The binder covered a largely helical surface of its target, a Bacillales protein annotated as containing a methylated-DNA-[protein]-cysteine S-methyltransferase DNA binding domain. One helix offered exposed tyrosine, leucine and methionine side chains among several glutamates and an arginine, and a neighbouring stretch of helix and loop extended the site.

Target sequence: MTPFTERVIQLIQNIPEGKVATYGQIASLAGSPRAARQVVRILHSMSKKYQLPWHRVINAQGKIGLKDEQSYYEQLMRLEAEGIAFGQHDWIDLEIFQWKTDKDRC

Starting nanobody (VHH) sequence: QWQLVESGGGLVQAGGSLRLSCTASGFIFSKGSFGWYRQTAGNEREWVAFILTNGKTHYADSVKGRFTISRDNAKNTVYLQMNSLKPEDTAVYYCATANDENNFDLSWGQGTPVTVSS

Here is the predicted structure of the unmutated complex.
Amino acid sequence: MTPFTERVIQLIQNIPEGKVATYGQIASLAGSPRAARQVVRILHSMSKKYQLPWHRVINAQGKIGLKDEQSYYEQLMRLEAEGIAFGQHDWIDLEIFQWKTDKDRC
Amino acid sequence: QWQLVESGGGLVQAGGSLRLSCTASGFIFSKGSFGWYRQTAGNEREWVAFILTNGKTHYADSVKGRFTISRDNAKNTVYLQMNSLKPEDTAVYYCATANDENNFDLSWGQGTPVTVSS
Repeated sequence: MTPFTERVIQLIQNIPEGKVATYGQIASLAGSPRAARQVVRILHSMSKKYQLPWHRVINAQGKIGLKDEQSYYEQLMRLEAEGIAFGQHDWIDLEIFQWKTDKDRC
Repeated sequence: QWQLVESGGGLVQAGGSLRLSCTASGFIFSKGSFGWYRQTAGNEREWVAFILTNGKTHYADSVKGRFTISRDNAKNTVYLQMNSLKPEDTAVYYCATANDENNFDLSWGQGTPVTVSS
């Protein structure tokens, strides 16, 4: 396992309940800001093995990015159970719900 | 703690109807979304239906028009009304929900078996 992959796994494991992170945010915090697609690949391949809270990772538009109906609504159900509020068209307000890490605080 | 209890399964002839119930305890029912799944021997669980906290419903293509999911918040119960049953609907039916303590998997009931005879 690469050091980048290890950092991504640990970052995702640390997203607080009731908060979300974007794919690009995780990539940046893990040291490779342009590697958002690699974060997606890690989530697909490693979530079951490491019991990752994959549902807490969404796209930069504040939307669930999954296309199939079952996976889409499973993610929505998990976020709803954690207190995420959804606006029109299942939009999540990142100003309210995005994880603010120590590196993001000024 | 969470607990989900399914009931209402049994043997029914093709073309018949059954109503499954799933009673939830140990959490605030009105804040939960619920799903029904089914499983045949040797296969992965198949999604059947979801009901969201806002009351919206979603169905797998194989059951649309025949099955109806509903909820009664006063009774902490989710229902699955199954009409026009076919032998291929034979399975163990599970109720499921997400909770904030299980990041890996949904919380499941023990299942209620349904057999549809030809």

Residues are numbered sequentially along each chain, not by an antibody scheme. All structures and changes in binding were predicted by computer, and none was measured experimentally.

At the start, binder F50, L52 and H58 in CDR2 surrounded target Y73, while binder S33, F50 and A98 lay against target M77. Binder S33 and T53 hydrogen-bonded to target E80, and CDR3 reached target Q51, P53, R56 and R78. Each variant was made from, and compared with, the best design so far, called the working design. All mutations were in the binder.

## Variant 1

The mutations were F to Q at position 34, F to H at position 50 and L to Y at position 106. F50 had rested on target Y73, E74 and M77, whereas F34 (CDR1) and L106 (CDR3) had only grazed that helix. As far as binding the target goes, the combination was predicted to be highly detrimental, and it was dropped. No reliable pose emerged. A more polar ring at position 50 may have suited the hydrophobic patch poorly, but its effect was not isolated.

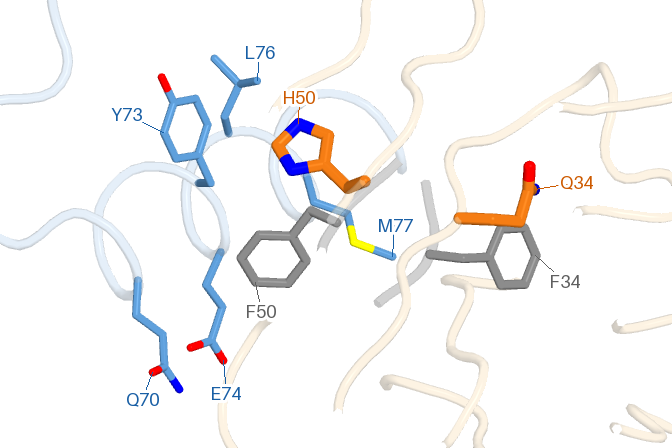
F to H at position 50 and F to Q at position 34 (old side chains gray, new ones orange), with target Y73, E74 and M77 (blue). In every panel, a dashed line is a polar contact in that particular model; the text counts only contacts that most of the models share.

## Variant 2

In CDR3, N to Y at position 102 replaced a residue in marginal contact with target R78. There was reason to expect weaker binding, so the starting design was kept. The complex could not be modelled with confidence, leaving the cause unclear.

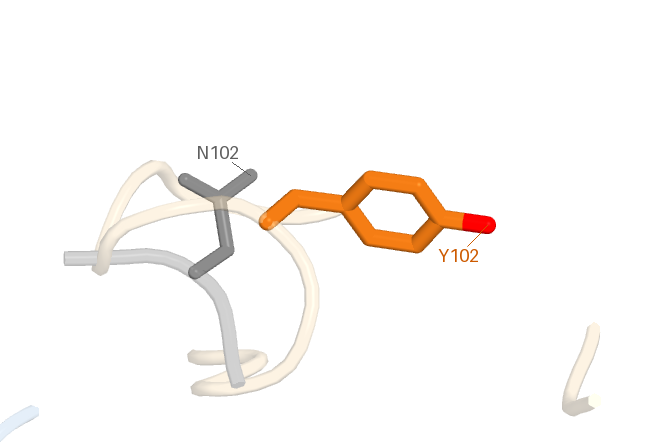
N to Y at position 102, with no target residue near enough to draw.

## Variant 3

This variant combined L to R at position 52, D to L at position 100 and F to Y at position 104. L52 had touched target Y73 and L76, D100 had sat near the like-charged target E17, and F104 had contacted target Q51 and R78. Predicted binding after these mutations: improved, tentatively. This became the working design.

R52 stayed against target L76 and formed a salt bridge with D90, L100 met target A81, and Y104 met target K48. Binder framework residues Y37 and W47 also gained contacts with target Q70. Adding a charge pair and removing a repulsion plausibly helped, although the credit could not be divided.

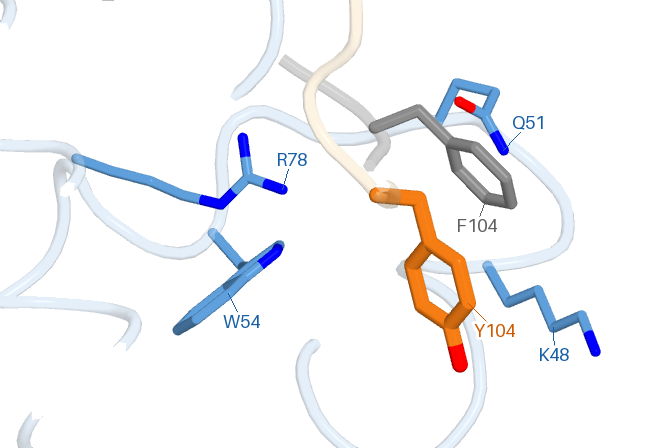
F to Y at position 104, with target K48, Q51, W54 and R78.

## Variant 4

The mutation T to I at position 53, in CDR2, replaced a residue hydrogen-bonded to target E80. For binding, it was predicted to be neutral, and it was not retained. I53 leaned against E80 instead, suggesting that the hydrogen bond was dispensable or that packing compensated for it.

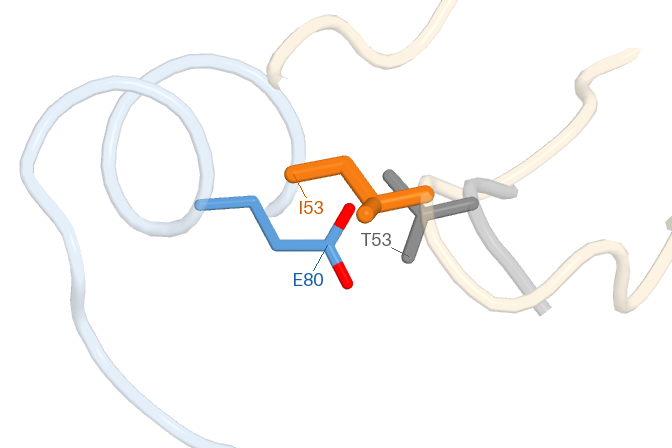
T to I at position 53, beside target E80.

## Variant 5

The mutations were H to Y at position 58, A to W at position 98 and L to R at position 106. On the target, H58 had hydrogen-bonded to Y73, A98 had touched M77 and R78, and L106 had touched E74. There was reason to expect much weaker binding, and the set was discarded.

Y58 lost the hydrogen bond, and W98 spread over target E74, M77 and R78. R106 paired with target E74 but approached the positive R78. Repulsion or crowding may have outweighed the new salt bridge.

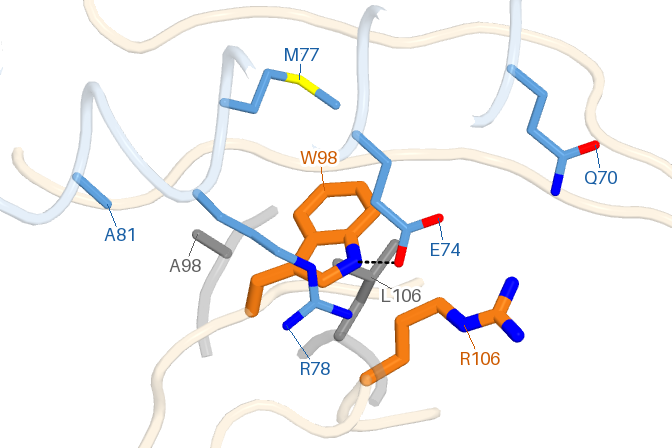
A to W at position 98 and L to R at position 106, with target E74, M77 and R78.

## Variant 6

Here T to N at position 53 accompanied A to I at position 96 and N to Q at position 103. T53 had bonded to target E80, A96 had skimmed target M77, and N103 had nestled along target Q51 to H55. Predicted binding afterwards: reduced, tentatively. The working design stood.

I96 reached target M77 and Q103 bonded to target R56 and R78, but N53 scarcely met target E80, and binder L100 left target A81. The losses may have exceeded the gains.

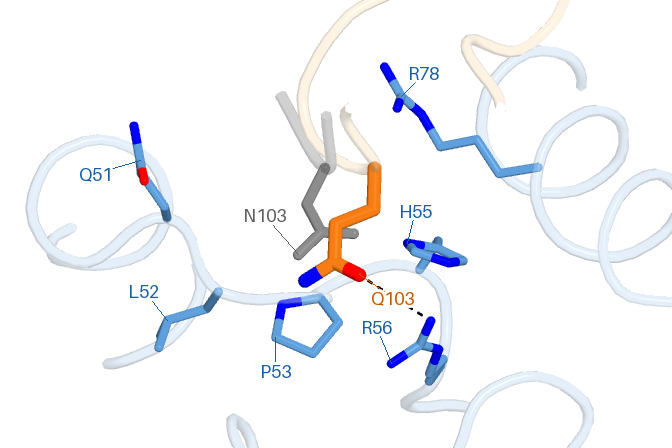
N to Q at position 103, with target P53, H55, R56 and R78.

## Variant 7

The mutations were S to A at position 33, R to N at position 52 and N to P at position 103. S33 had hydrogen-bonded to target E80, R52 had paired with target D90, and N103 had bonded to target Q51 and W54. As far as binding goes, the trio was predicted to be neutral, and it was not adopted.

A33 kept only its contact with target M77, and N52 lost the salt bridge. P103 lay against target H55, with a backbone hydrogen bond to R78. Opposing effects could have cancelled.

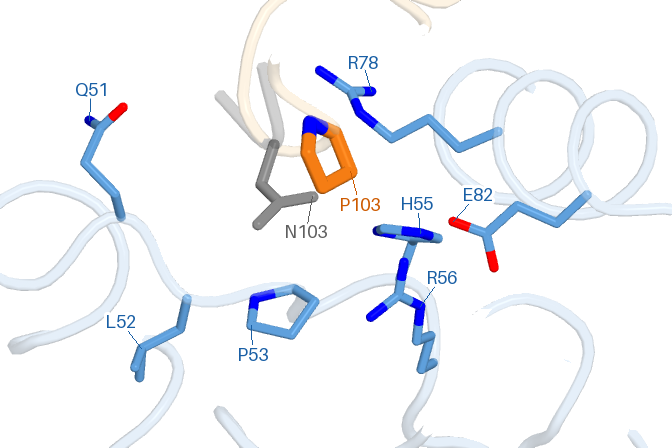
N to P at position 103, with target P53, H55 and R78.

## Variant 8

L to I at position 100 altered the CDR3 side chain resting on target A81. Binding was expected to be neither stronger nor weaker, and leucine stayed. I100 only brushed target E17 and A81, so close contact with A81 seemed inessential for a side chain of similar size and chemistry.

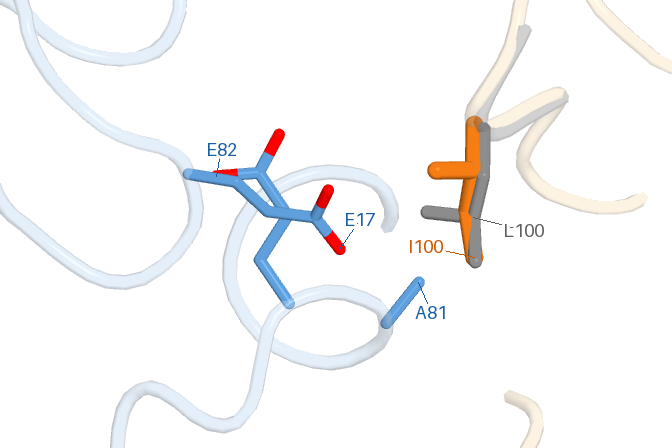
L to I at position 100, with target E17, A81 and E82.

## Variant 9

N to L at position 99 changed a CDR3 residue that had lightly touched target R78. Modelled binding after the mutation: reduced, tentatively. It was set aside. L99 found no stable partner, although binder Y104 gained contacts. These changes did not explain the decline, but the asparagine may have supported the loop's shape.

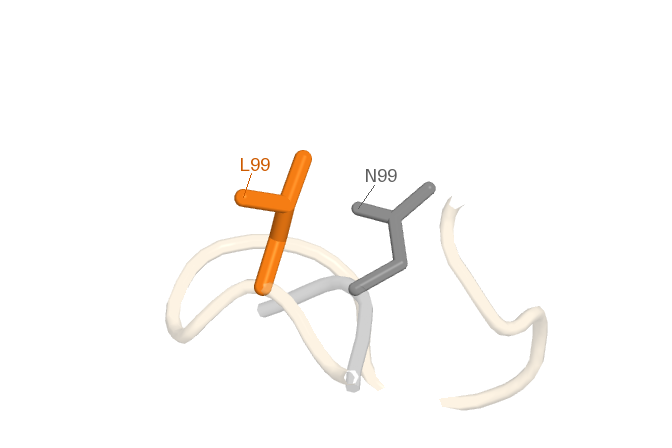
N to L at position 99, with no target residue within drawing range.

## Variant 10

This variant carried F to H at position 34, L to F at position 100 and N to T at position 102. F34 had grazed target M77, L100 had covered target A81, and N102 had made a backbone hydrogen bond to target R78. The computed effect on binding was strongly detrimental, and none was kept.

Neither F100 nor T102 held a steady contact, while H34 remained peripheral. CDR3 may have lost its seating, or histidine may have disturbed the binder's own packing.

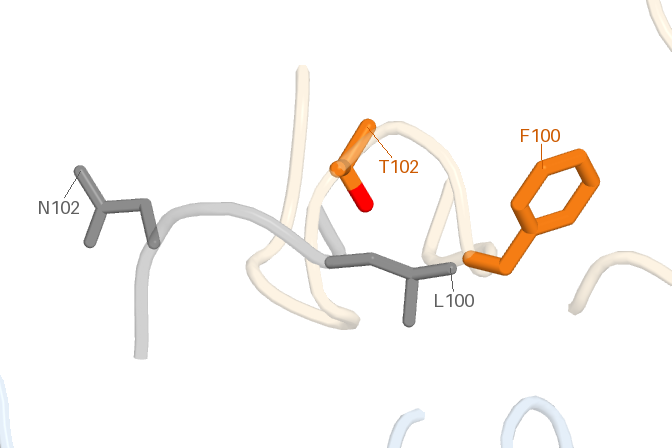
L to F at position 100 and N to T at position 102, with the old binder laid onto the new pose and no target residue close enough to draw.

## Variant 11

The mutations, all in CDR3, were N to T at position 99, L to Y at position 100 and L to E at position 106. N99 had skimmed target R78, and the leucines had lain against target A81 and E74, respectively. There was reason to expect far weaker binding, and the variant was rejected.

T99 and Y100 made only glancing contacts, and E106 made no lasting one. A carboxylate near target E74 was possibly repelled, though the other mutations could have contributed.

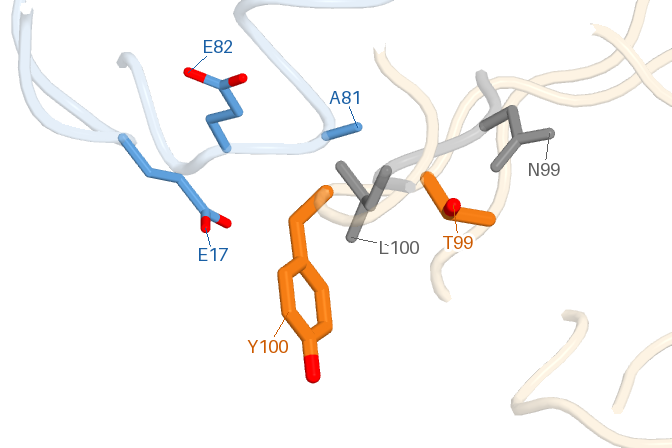
L to Y at position 100 and N to T at position 99, with target E17, A81 and E82.

## Variant 12

N to P at position 103 was now made alone. The asparagine had touched target L52, P53 and H55 and hydrogen-bonded to Q51 and W54. Predicted binding after the mutation: improved, tentatively. This became the working design.

P103 sat against target H55 and made a backbone hydrogen bond to R78. Binder Y104 gained target S47 and W54, and binder Y37 bonded to target E74. Proline restricts the backbone and may have held CDR3 in a favorable shape. By inference, the other two mutations of variant 7 had together offset this benefit.

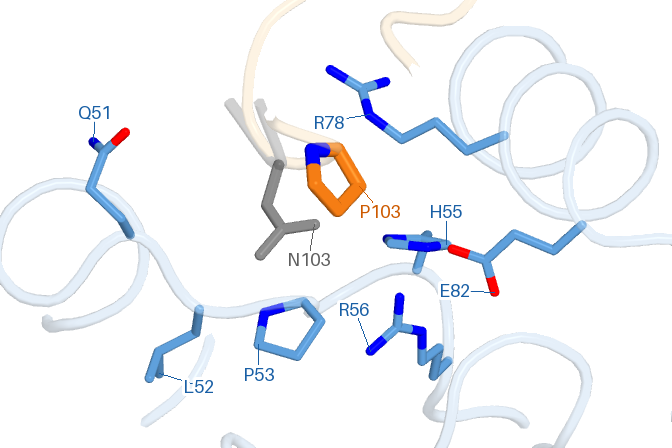
N to P at position 103, with target Q51, H55 and R78.

## Variant 13

The mutations were S to N at position 33, R to H at position 52 and D to T at position 105. On the target, S33 had engaged M77 and E80, R52 had engaged L76 and D90, and D105 had hardly reached Q51 and R78. For binding, the set was predicted to be severely detrimental, and it was dropped. No trustworthy pose was obtained, so a lost salt bridge or crowding at position 33 remained conjecture.

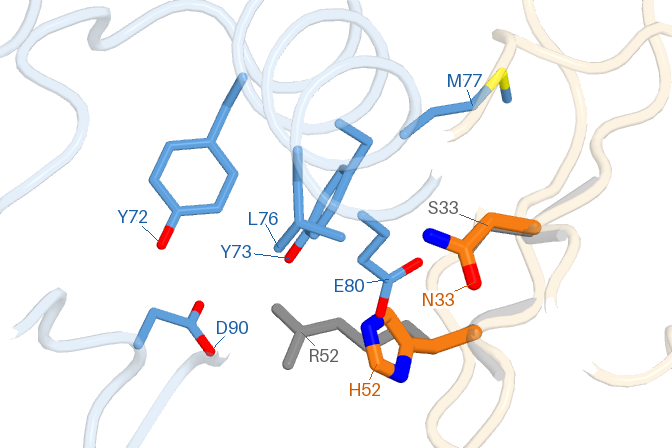
S to N at position 33 and R to H at position 52, laid onto the earlier design's pose, with target L76, M77, E80 and D90.

## Variant 14

This variant joined T to A at position 57, L to S at position 100 and Y to F at position 104. T57 in CDR2 had lacked a steady contact, L100 had touched target A81, and Y104 had lain among target S47, K48, Q51 and W54. Much weaker binding was to be expected, and the working design was unchanged.

S100 hydrogen-bonded to target E17, while F104 shifted to target Q51 and L52, and A57 stayed uninvolved. Losing the leucine's bulk or the tyrosine's broader fit may have been responsible.

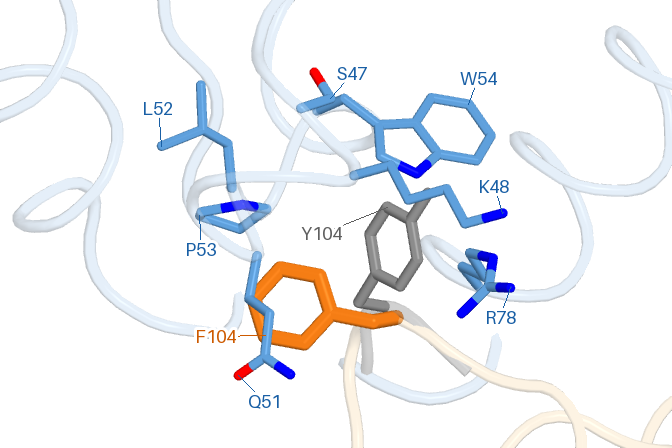
Y to F at position 104, with target S47, K48, Q51, L52 and W54.

## Variant 15

R to Y at position 52 replaced the residue that lay on target L76 and paired with D90. Computed binding after the mutation: greatly reduced, tentatively. Arginine was retained. Y52 still touched L76, but the salt bridge disappeared, as did the packing of binder A98 on target M77 and binder P103 on target H55. Hydrophobic contact apparently could not substitute for a long, positively charged side chain.

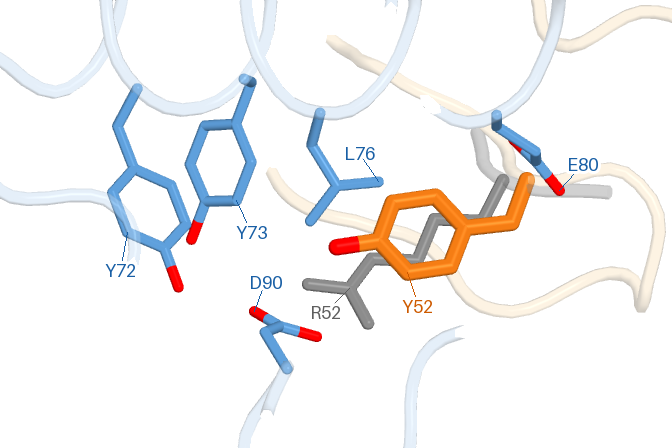
R to Y at position 52, with target Y73, L76, E80 and D90.

## Variant 16

D to E at position 105 lengthened a CDR3 side chain on the fringe of target Q51 and R78. As far as binding goes, this was predicted to be detrimental, and it was not kept. E105 was equally peripheral, but binder L100 lost target A81. The local contacts offered no explanation, and a small shift of the loop was possible.

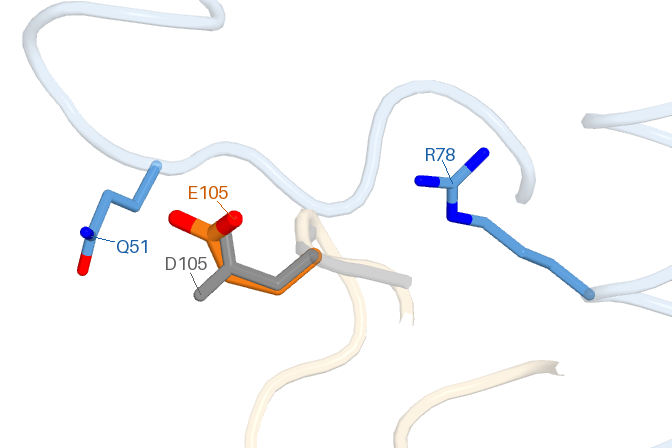
D to E at position 105, with target Q51 and R78.

## Variant 17

L to A at position 100 shortened the side chain lying on target A81. There was reason to expect weaker binding, and leucine again stayed. A100 scarcely reached target E17 and A81, and binder S33, Y37 and P103 each lost a contact. Because isoleucine had been tolerated with similarly faint contacts, aliphatic bulk may have mattered mainly for positioning the loop.

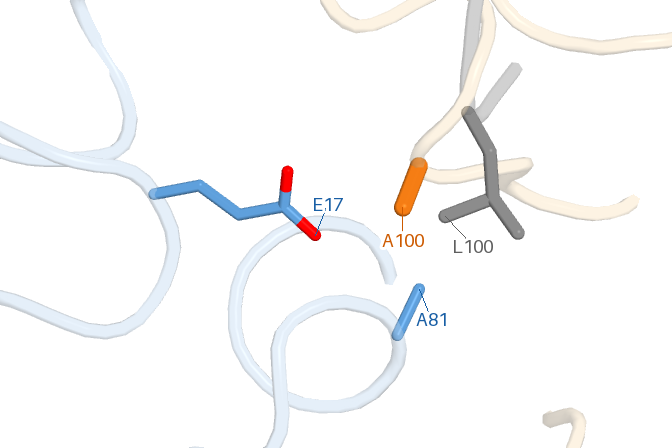
L to A at position 100, with target E17 and A81.

## The final design

Variant 12 was the best overall and was predicted to bind far better than the starting design. It carried L to R at position 52, D to L at position 100, N to P at position 103 and F to Y at position 104.

Final sequence: QWQLVESGGGLVQAGGSLRLSCTASGFIFSKGSFGWYRQTAGNEREWVAFIRTNGKTHYADSVKGRFTISRDNAKNTVYLQMNSLKPEDTAVYYCATANLENPYDLSWGQGTPVTVSS

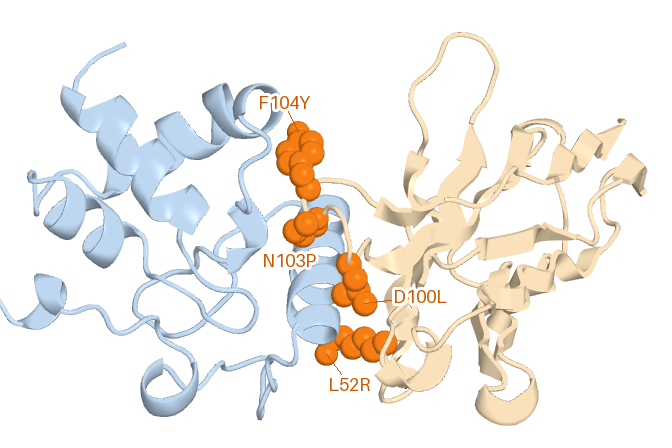
The final complex, with the target pale blue, the binder pale orange and side chains that differ from the start as orange spheres.

The predictions favored a binder with an aromatic face (Y37, W47, F50 and H58) against the target helix around Y73 and M77, and with the small S33 and A98 beside M77. Arginine was preferred at position 52, where it could both cover target L76 and reach D90, whereas position 53 accepted threonine or isoleucine. In CDR3, they favored leucine or isoleucine at 100 and proline at 103, against target H55. Tyrosine at 104, by target K48 and W54, and leucine at 106, between target E74 and R78, were supported only by combined mutations.

The predictions argued against tyrosine at binder position 52, alanine at 100, and the substitutions tried at N99, N102 and D105, although those residues could appear only lightly engaged. With less certainty, since other mutations came with them, they also disfavored replacing F34 or F50, a bulky residue at 98, an aromatic residue or serine at 100, and either charge at 106.